# Designing a minibinder against a SUKH-4 immunity protein

The site on this SUKH-4 immunity protein from Micromonosporaceae posed a mixed chemical problem. Aromatic rings and aliphatic side chains lay among acidic residues and loop backbone, so a binder had to cover greasy surface without stranding polar groups away from water.

Target sequence: MWTLHRRDDGQTIADLVVTGGNFPWLDARVQPRDGLAEFRPLFAEQLRLLDGGSDAESWDRAYGAVRNAVTLRYPEGDEAPEFILHISGDAAWWRWNDEPTDQEDD

Starting binder, a helical protein of 92 residues: SLRAKLQLAIDKVHRNSKKEHSPPEEVQAVKDKIYDFVEKEFNPEVKELFEKFLNSLKGAYVGALEELLEVIKEMKAKGAKSESIINIILLL

Modelled complex:
């Protein structure tokens, strides 16, 4: 089971129950925990920009805001080093990288 | 940036595949344009990644696929390499 965590303290804020997917995406049902509600406005803004046909720069900033606020963890518990994640209501979908391409991190 | 444009275009194709489906033959025609363009202008590895992505969708919106094709064309015109596209798809 994948999990979503608040970056500041590592608190688990949602369980993500995979229901399907298509490369490079996974789809899941969201089981919310305490703390998820705090981030729903960030996910709503990212999705609004996606659905609204916004420019790539605004979308990229919204994606960055989500990335700076939360971490995504594999079923084994490790963090995905890079991900693009959407949450809408009880649905989630994401794509991720499990191996960095360079060995120099910022 | 071209990276953000392609990431957004991929995200839109996936998002719209959950909402709205165009007629299958129209979808396939645009998929074939994408596959032909990337095979010719980039390489077969890029084509294989797009095939893996697009052929796994249960349906698609042709408008989103056409936008994706336009971004791919812009990337070629601006000198993007096959490795850049591969890295963007795999989020590397």
């Amino acid at each position: 089971m994948w999990t979503l965590h608040r970056r500041d303290d590592g608190q688990t804020i949602a369980d993500l129950v995979v229901t399907g997917g298509n490369f490079p995406w996974l789809d899941a049902r969201v089981q919310p925990r305490d703390g998820l509600a705090e981030f729903r406005p960030l996910f709503a803004e990212q999705l609004r920009l996606l659905d609204g046909g916004s420019d790539a720069e605004s979308w990229d900033r919204a994606y960055g805001a989500v990335r700076n606020a939360v971490t995504l963890r594999y079923p084994e518990g490790d963090e995905a080093p890079e991900f693009i994640l959407h949450i809408s209501g009880d649905a989630a979908w994401w794509r991720w990288n499990d191996e960095p391409t360079d060995q120099e991190d910022d | 940036s071209l990276r953000a444009k392609l990431q957004l275009a991929i995200d839109k194709v996936h998002r719209n595949s959950k909402k709205e489906h165009s007629p299958p033959e129209e979808v396939q025609a645009v998929k074939d344009k994408i596959y032909d363009f990337v095979e010719k202008e980039f390489n077969p590895e890029v084509k294989e990644l797009f095939e893996k992505f697009l052929n796994s969708l249960k349906g698609a919106y042709v408008g989103a696929l056409e936008e994706l094709l336009e971004v791919i064309k812009e990337m070629k015109a601006k000198g993007a390499k096959s490795e850049s596209i591969i890295n963007i798809i795999l989020l590397l």

All structures and binding outcomes here came from computation, and none was measured. Each trial altered the parent sequence, meaning the best design up to that point, and only improvements were carried forward.

## Trial 1: Q7->Y + D11->E + K52->N + L91->H

Binder Q7 touched target W59, while D11 lay against target W25, L50 and W59 and hydrogen-bonded to H86. Binder K52 met target F23, and L91 nestled among target E82, F83, I84, R95 and W96.

The predicted effect on binding was neutral. Y7 and E11 both reached target I84, and E11 added a hydrogen bond to W25, but N52 and H91 lost their predecessors' packing. Gains and losses may have cancelled.

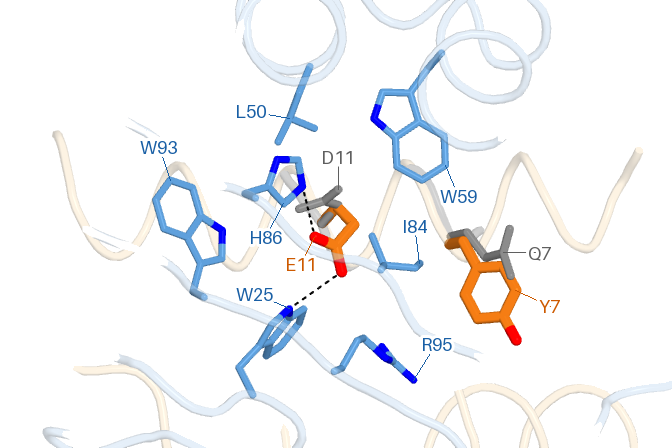
D11->E and Q7->Y, with old side chains gray, new ones orange, and target residues including W25, W59, I84 and H86 blue. Only one of the repeated predictions is pictured each time, with dashes for its possible hydrogen bonds; only those that persist from model to model count as bonds in the text.

## Trial 2: A4->L + D11->N + K19->M + L91->I

Besides revisiting D11 and L91, this trial changed A4, which touched target A56 and D60, and K19, which grazed target D51.

Predicted recognition of the target was poorer. L4 kept only target D60, M19 had no stable partner, and I91 traded leucine's packing for target T101, while N11 still bonded to H86. Lost packing was a plausible cause, though no single substitution could be blamed.

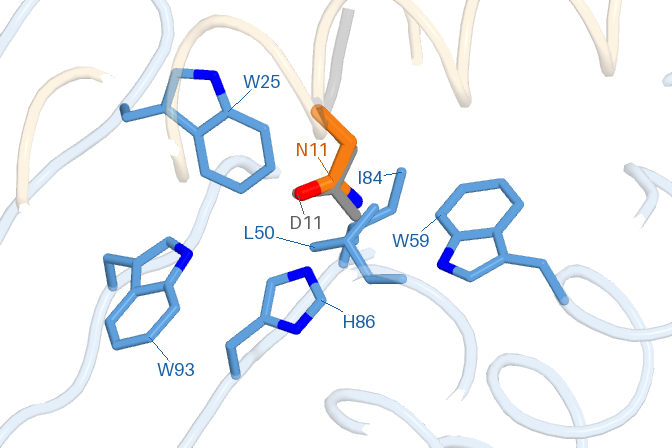
D11->N among target W25, L50, W59 and H86.

## Trial 3: F53->M

F53, in the binder's third helix, rested on target loop residues F23 and P24.

With methionine introduced, the design became a tighter binder in the prediction, and F53->M entered the parent sequence. M53 kept only P24, but binder S56 and L57 gained contacts with target N22, and binder H14 hydrogen-bonded to target D27. A flexible side chain may have let its neighbors settle closer.

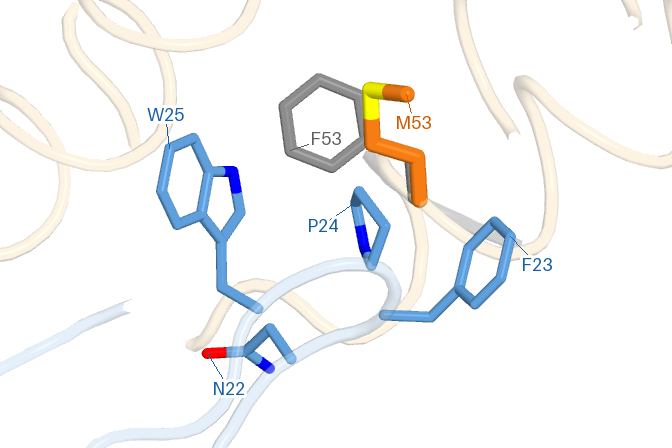
F53->M beside target N22, F23, P24 and W25.

## Trial 4: Q7->L

Q7, in the first helix, lay against target W59 and I84.

Predicted affinity went down. L7 kept both partners, but binder S1, A4 and I10 lost contacts with target E57, A56 and W25, respectively. The helix may have shifted in this sequence background.

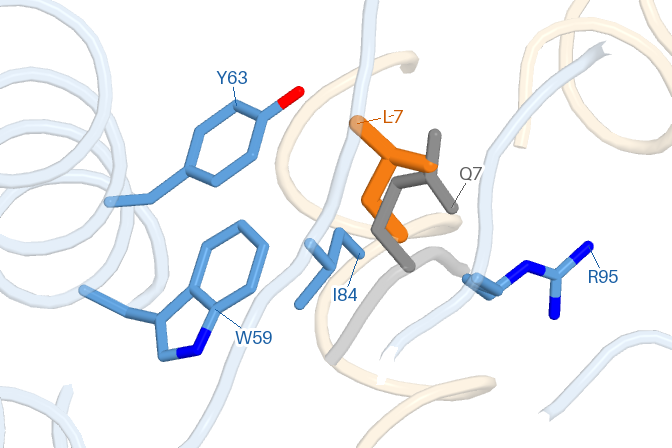
Q7->L near target W59, Y63, I84 and R95.

## Trial 5: I89->F

I89, in the fifth helix, touched target F23 and made a backbone hydrogen bond to target R95.

The substitution had essentially no effect on modelled binding. F89 kept both and added target P24, but nearby binder I88 and L90 lost contacts, perhaps offsetting the gain.

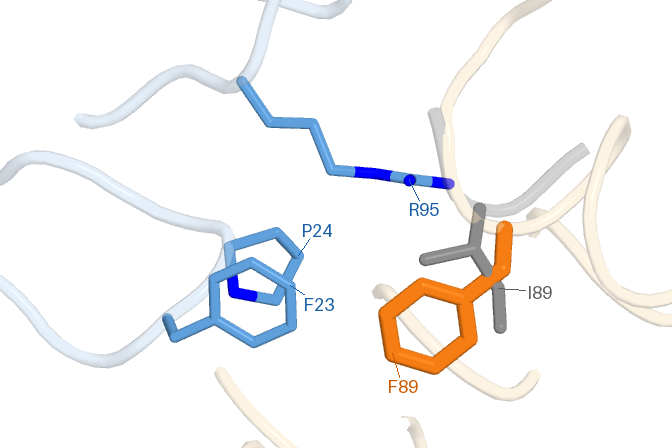
I89->F with target F23, P24 and R95.

## Trial 6: S1->K + D11->L + H14->I + L92->N

The backbone of binder S1 hydrogen-bonded to target E57, and D11 bonded to target W59 and H86. H14 bonded to target D27 while touching W25 and W93, and L92 brushed target N97.

In this variant, computed recognition was far poorer. K1, L11 and I14 made none of those hydrogen bonds, although N92 gained one to N97. Placing hydrocarbon beside polar target groups was probably costly, but the substitutions were not separated.

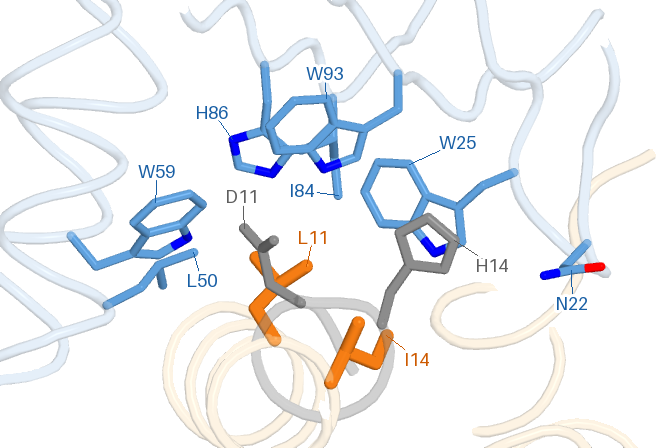
D11->L and H14->I facing target W25, W59, H86 and W93.

## Trial 7: D11->N

Binder D11, with its hydrogen bonds to target W59 and H86, was now changed alone.

The design became neither a tighter nor a weaker predicted binder. N11 kept the H86 bond and most of the packing, suggesting that a negative charge was dispensable here.

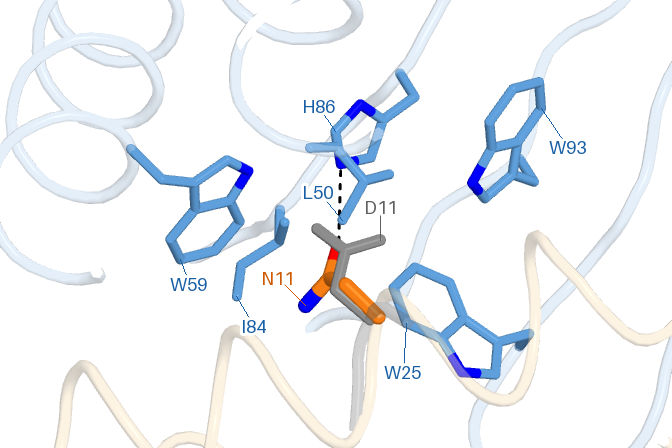
D11->N beside target W25, L50, W59 and H86.

## Trial 8: L8->A

L8, in the first helix, leaned on A56 and W59 of a target helix.

Predicted affinity fell. A8 reached only W59, and binder D11 lost its hydrogen bond to that residue. A methyl group was probably too small to fill the space.

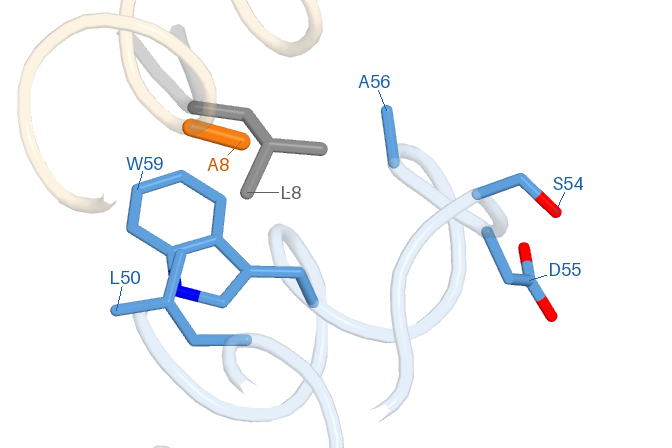
L8->A opposite target L50, A56 and W59.

## Trial 9: R15->L

Binder R15 stretched along target L47, L50 and W93 and formed a salt bridge with D51.

The substitution was unfavorable for predicted binding. L15 retained L50 and W93 but lost L47 and the salt bridge. Arginine apparently did two jobs, packing with its long stem and pairing with its charged tip.

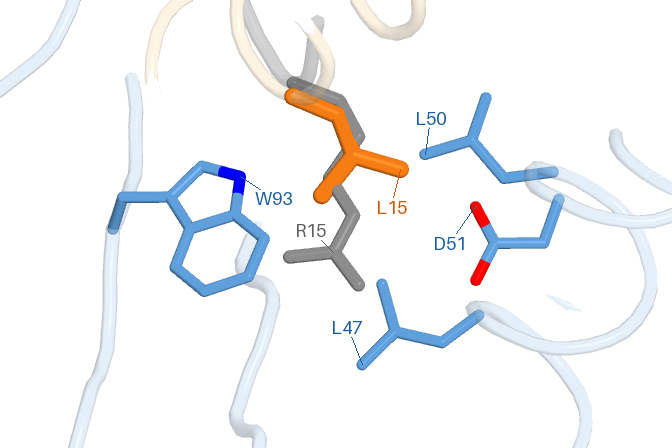
R15->L among target L47, L50, D51 and W93.

## Trial 10: K52->I

K52, in the third helix, lay on target F23.

Modelled recognition was intact, though no better. I52 touched the same ring, so this contact seemed not to need lysine's charge.

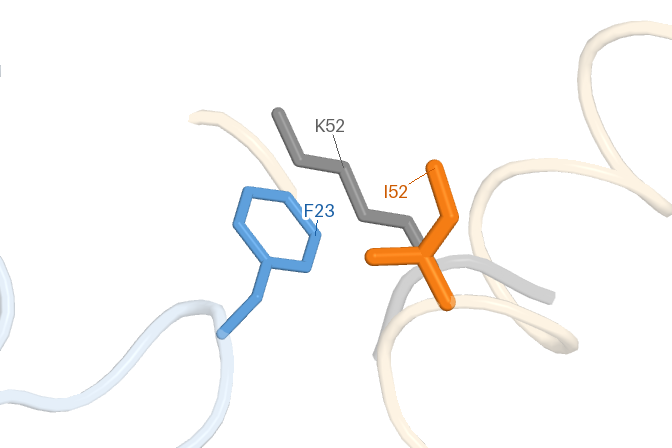
K52->I next to target F23.

## Trial 11: L91->P

L91, in the binder's tail, sat among target E82, F83, I84, R95 and W96.

Once proline was introduced, the design became a far weaker predicted binder. P91 left that patch for target N97 and D98. Histidine had also lost this packing in trial 1 without an overall penalty, so proline's constrained backbone may have added to the damage.

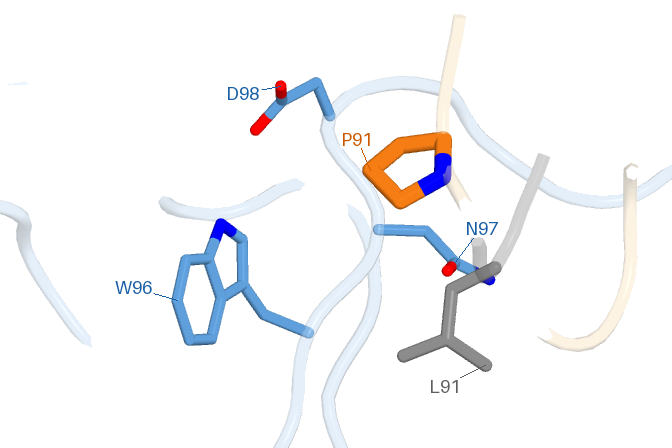
L91->P near target W96, N97 and D98, with the old binder overlaid on the new pose.

## Trial 12: L92->F

The binder's terminal L92 only skimmed target N97.

Predicted affinity stayed about the same. F92 lay more fully against N97, but a ring on this polar loop apparently offered little.

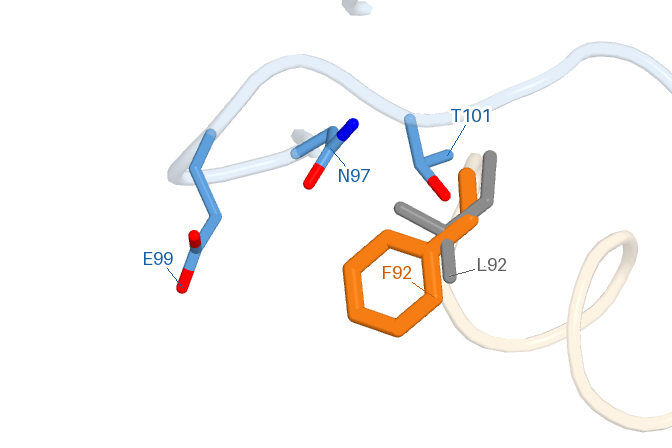
L92->F beside target N97, E99 and T101.

## Trial 13: K12->R

K12, in the first helix, touched target L50.

The computed effect on binding was negligible. R12 added hydrogen bonds to the backbone of target L49, L50 and G52. Such bonds replace bonds to water, which may explain the lack of benefit.

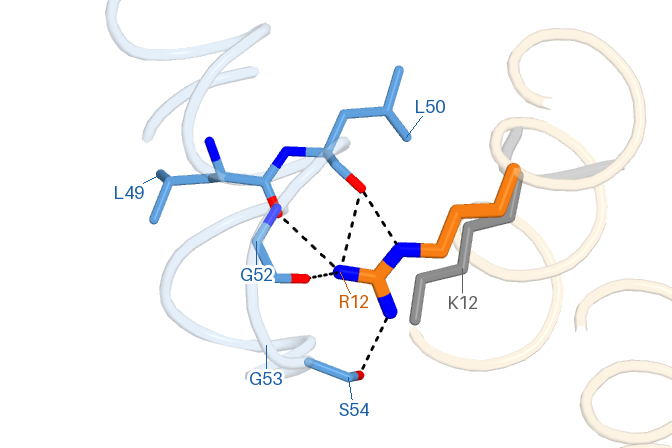
K12->R with target L49, L50, G52 and G53.

## Trial 14: Q7->L + L8->F + M53->F + L92->R

Binder Q7 met target W59 and I84, L8 met target A56 and W59, M53 touched target P24, and L92 grazed target N97.

Predicted recognition was essentially unchanged. L7 kept its partners, F8 spread onto target L50, S54 and D55, F53 regained target F23, and R92 formed a salt bridge with target E99. Since L7 and F53 had each fared worse in single comparisons, F8 or R92 may have compensated.

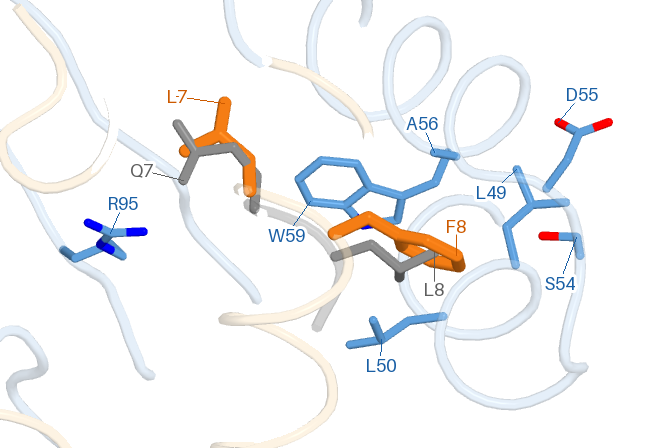
L8->F and Q7->L near target L50, S54, D55, A56 and W59.

## Trial 15: L92->Q

Binder L92 still made only glancing contact with target N97.

With glutamine in place, the design became a tighter predicted binder, and L92->Q joined the parent sequence. Q92 made equally little contact with N97. A polar terminus may have suited the surroundings, but the contacts did not explain the gain.

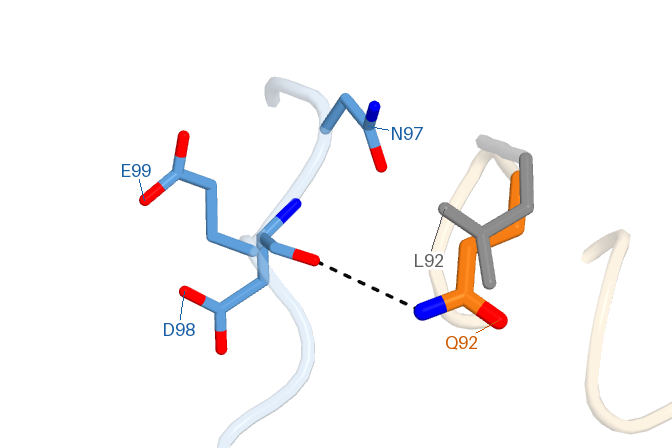
L92->Q near target N97, D98 and E99.

## Trial 16: L8->M

Binder L8 rested against target A56 and W59.

Predicted affinity held level. M8 kept both and added target L50 and S54, suggesting that leucine already supplied enough bulk.

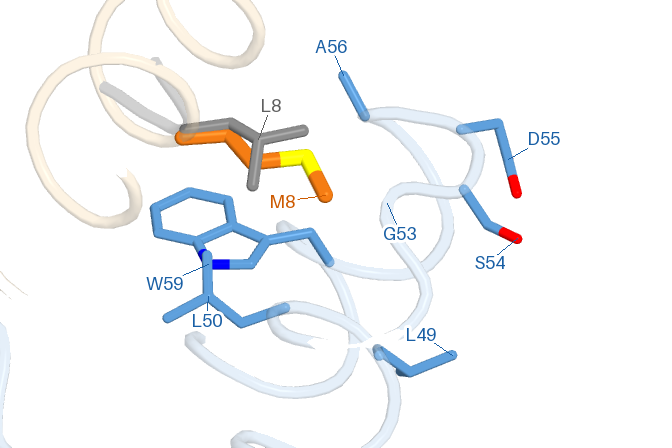
L8->M among target L50, S54, A56 and W59.

## Trial 17: Q7->L + K12->R + H14->Y + I89->F

Binder Q7 touched target W59 and I84, and K12 brushed target L50 and G53. H14 lay on target W25 and W93 and bonded to D27, while I89 engaged target F23 and R95.

The combination was favorable for predicted binding, and all four substitutions were kept. Y14 preserved histidine's interactions and added packing against target N22 and D27. R12 bonded to the backbone of target L49, L50, G52 and G53, L7 kept only W59, and F89 retained both partners. Binder D11 lost some contacts but gained a salt bridge with target R95.

Tyrosine was a tempting explanation, because the other three had not helped singly. It was never tested alone, however, so the credit belonged to the set.

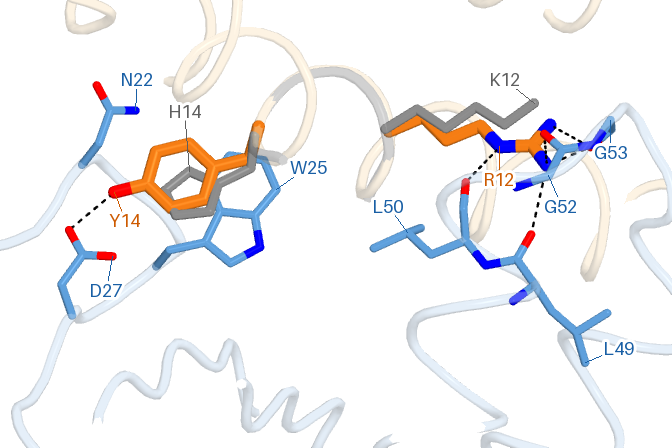
H14->Y and K12->R with target N22, W25, D27, L49, L50, G52 and G53.

## The resulting design

The best design overall came from trial 17 and carried Q7->L + K12->R + H14->Y + F53->M + I89->F + L92->Q. Its predicted binding was far better than the starting binder's, and its interface was modelled with confidence.

Final sequence: SLRAKLLLAIDRVYRNSKKEHSPPEEVQAVKDKIYDFVEKEFNPEVKELFEKMLNSLKGAYVGALEELLEVIKEMKAKGAKSESIINIFLLQ

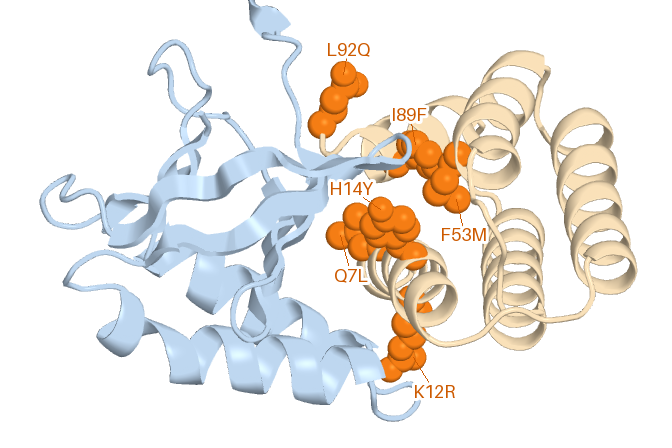
The final complex, with the target pale blue, the binder pale orange, and side chains that differ from the start as orange spheres.

## What this target wanted from a binder

The binder's first helix carried much of the interface. There the predictions favored a hydrophobic residue of at least leucine's size at position 8, a polar partner for target H86 at 11, and arginine at 15 to pair with target D51. At 14 they favored a ring able to hydrogen-bond to target D27, though that evidence came from combinations. Binder L7, R12 and F89 appeared in an improvement only together with Y14.

Elsewhere, the predictions favored methionine at binder position 53 beside the target's N22 to P24 loop, leucine at 91 against target F83, I84 and W96, and glutamine at 92. They argued against alanine at 8, leucine at 15, leucine at 7 as a lone substitution, and especially proline at 91 or stripping several hydrogen-bonding groups from the first helix at once. Extra contacts alone often brought no predicted gain.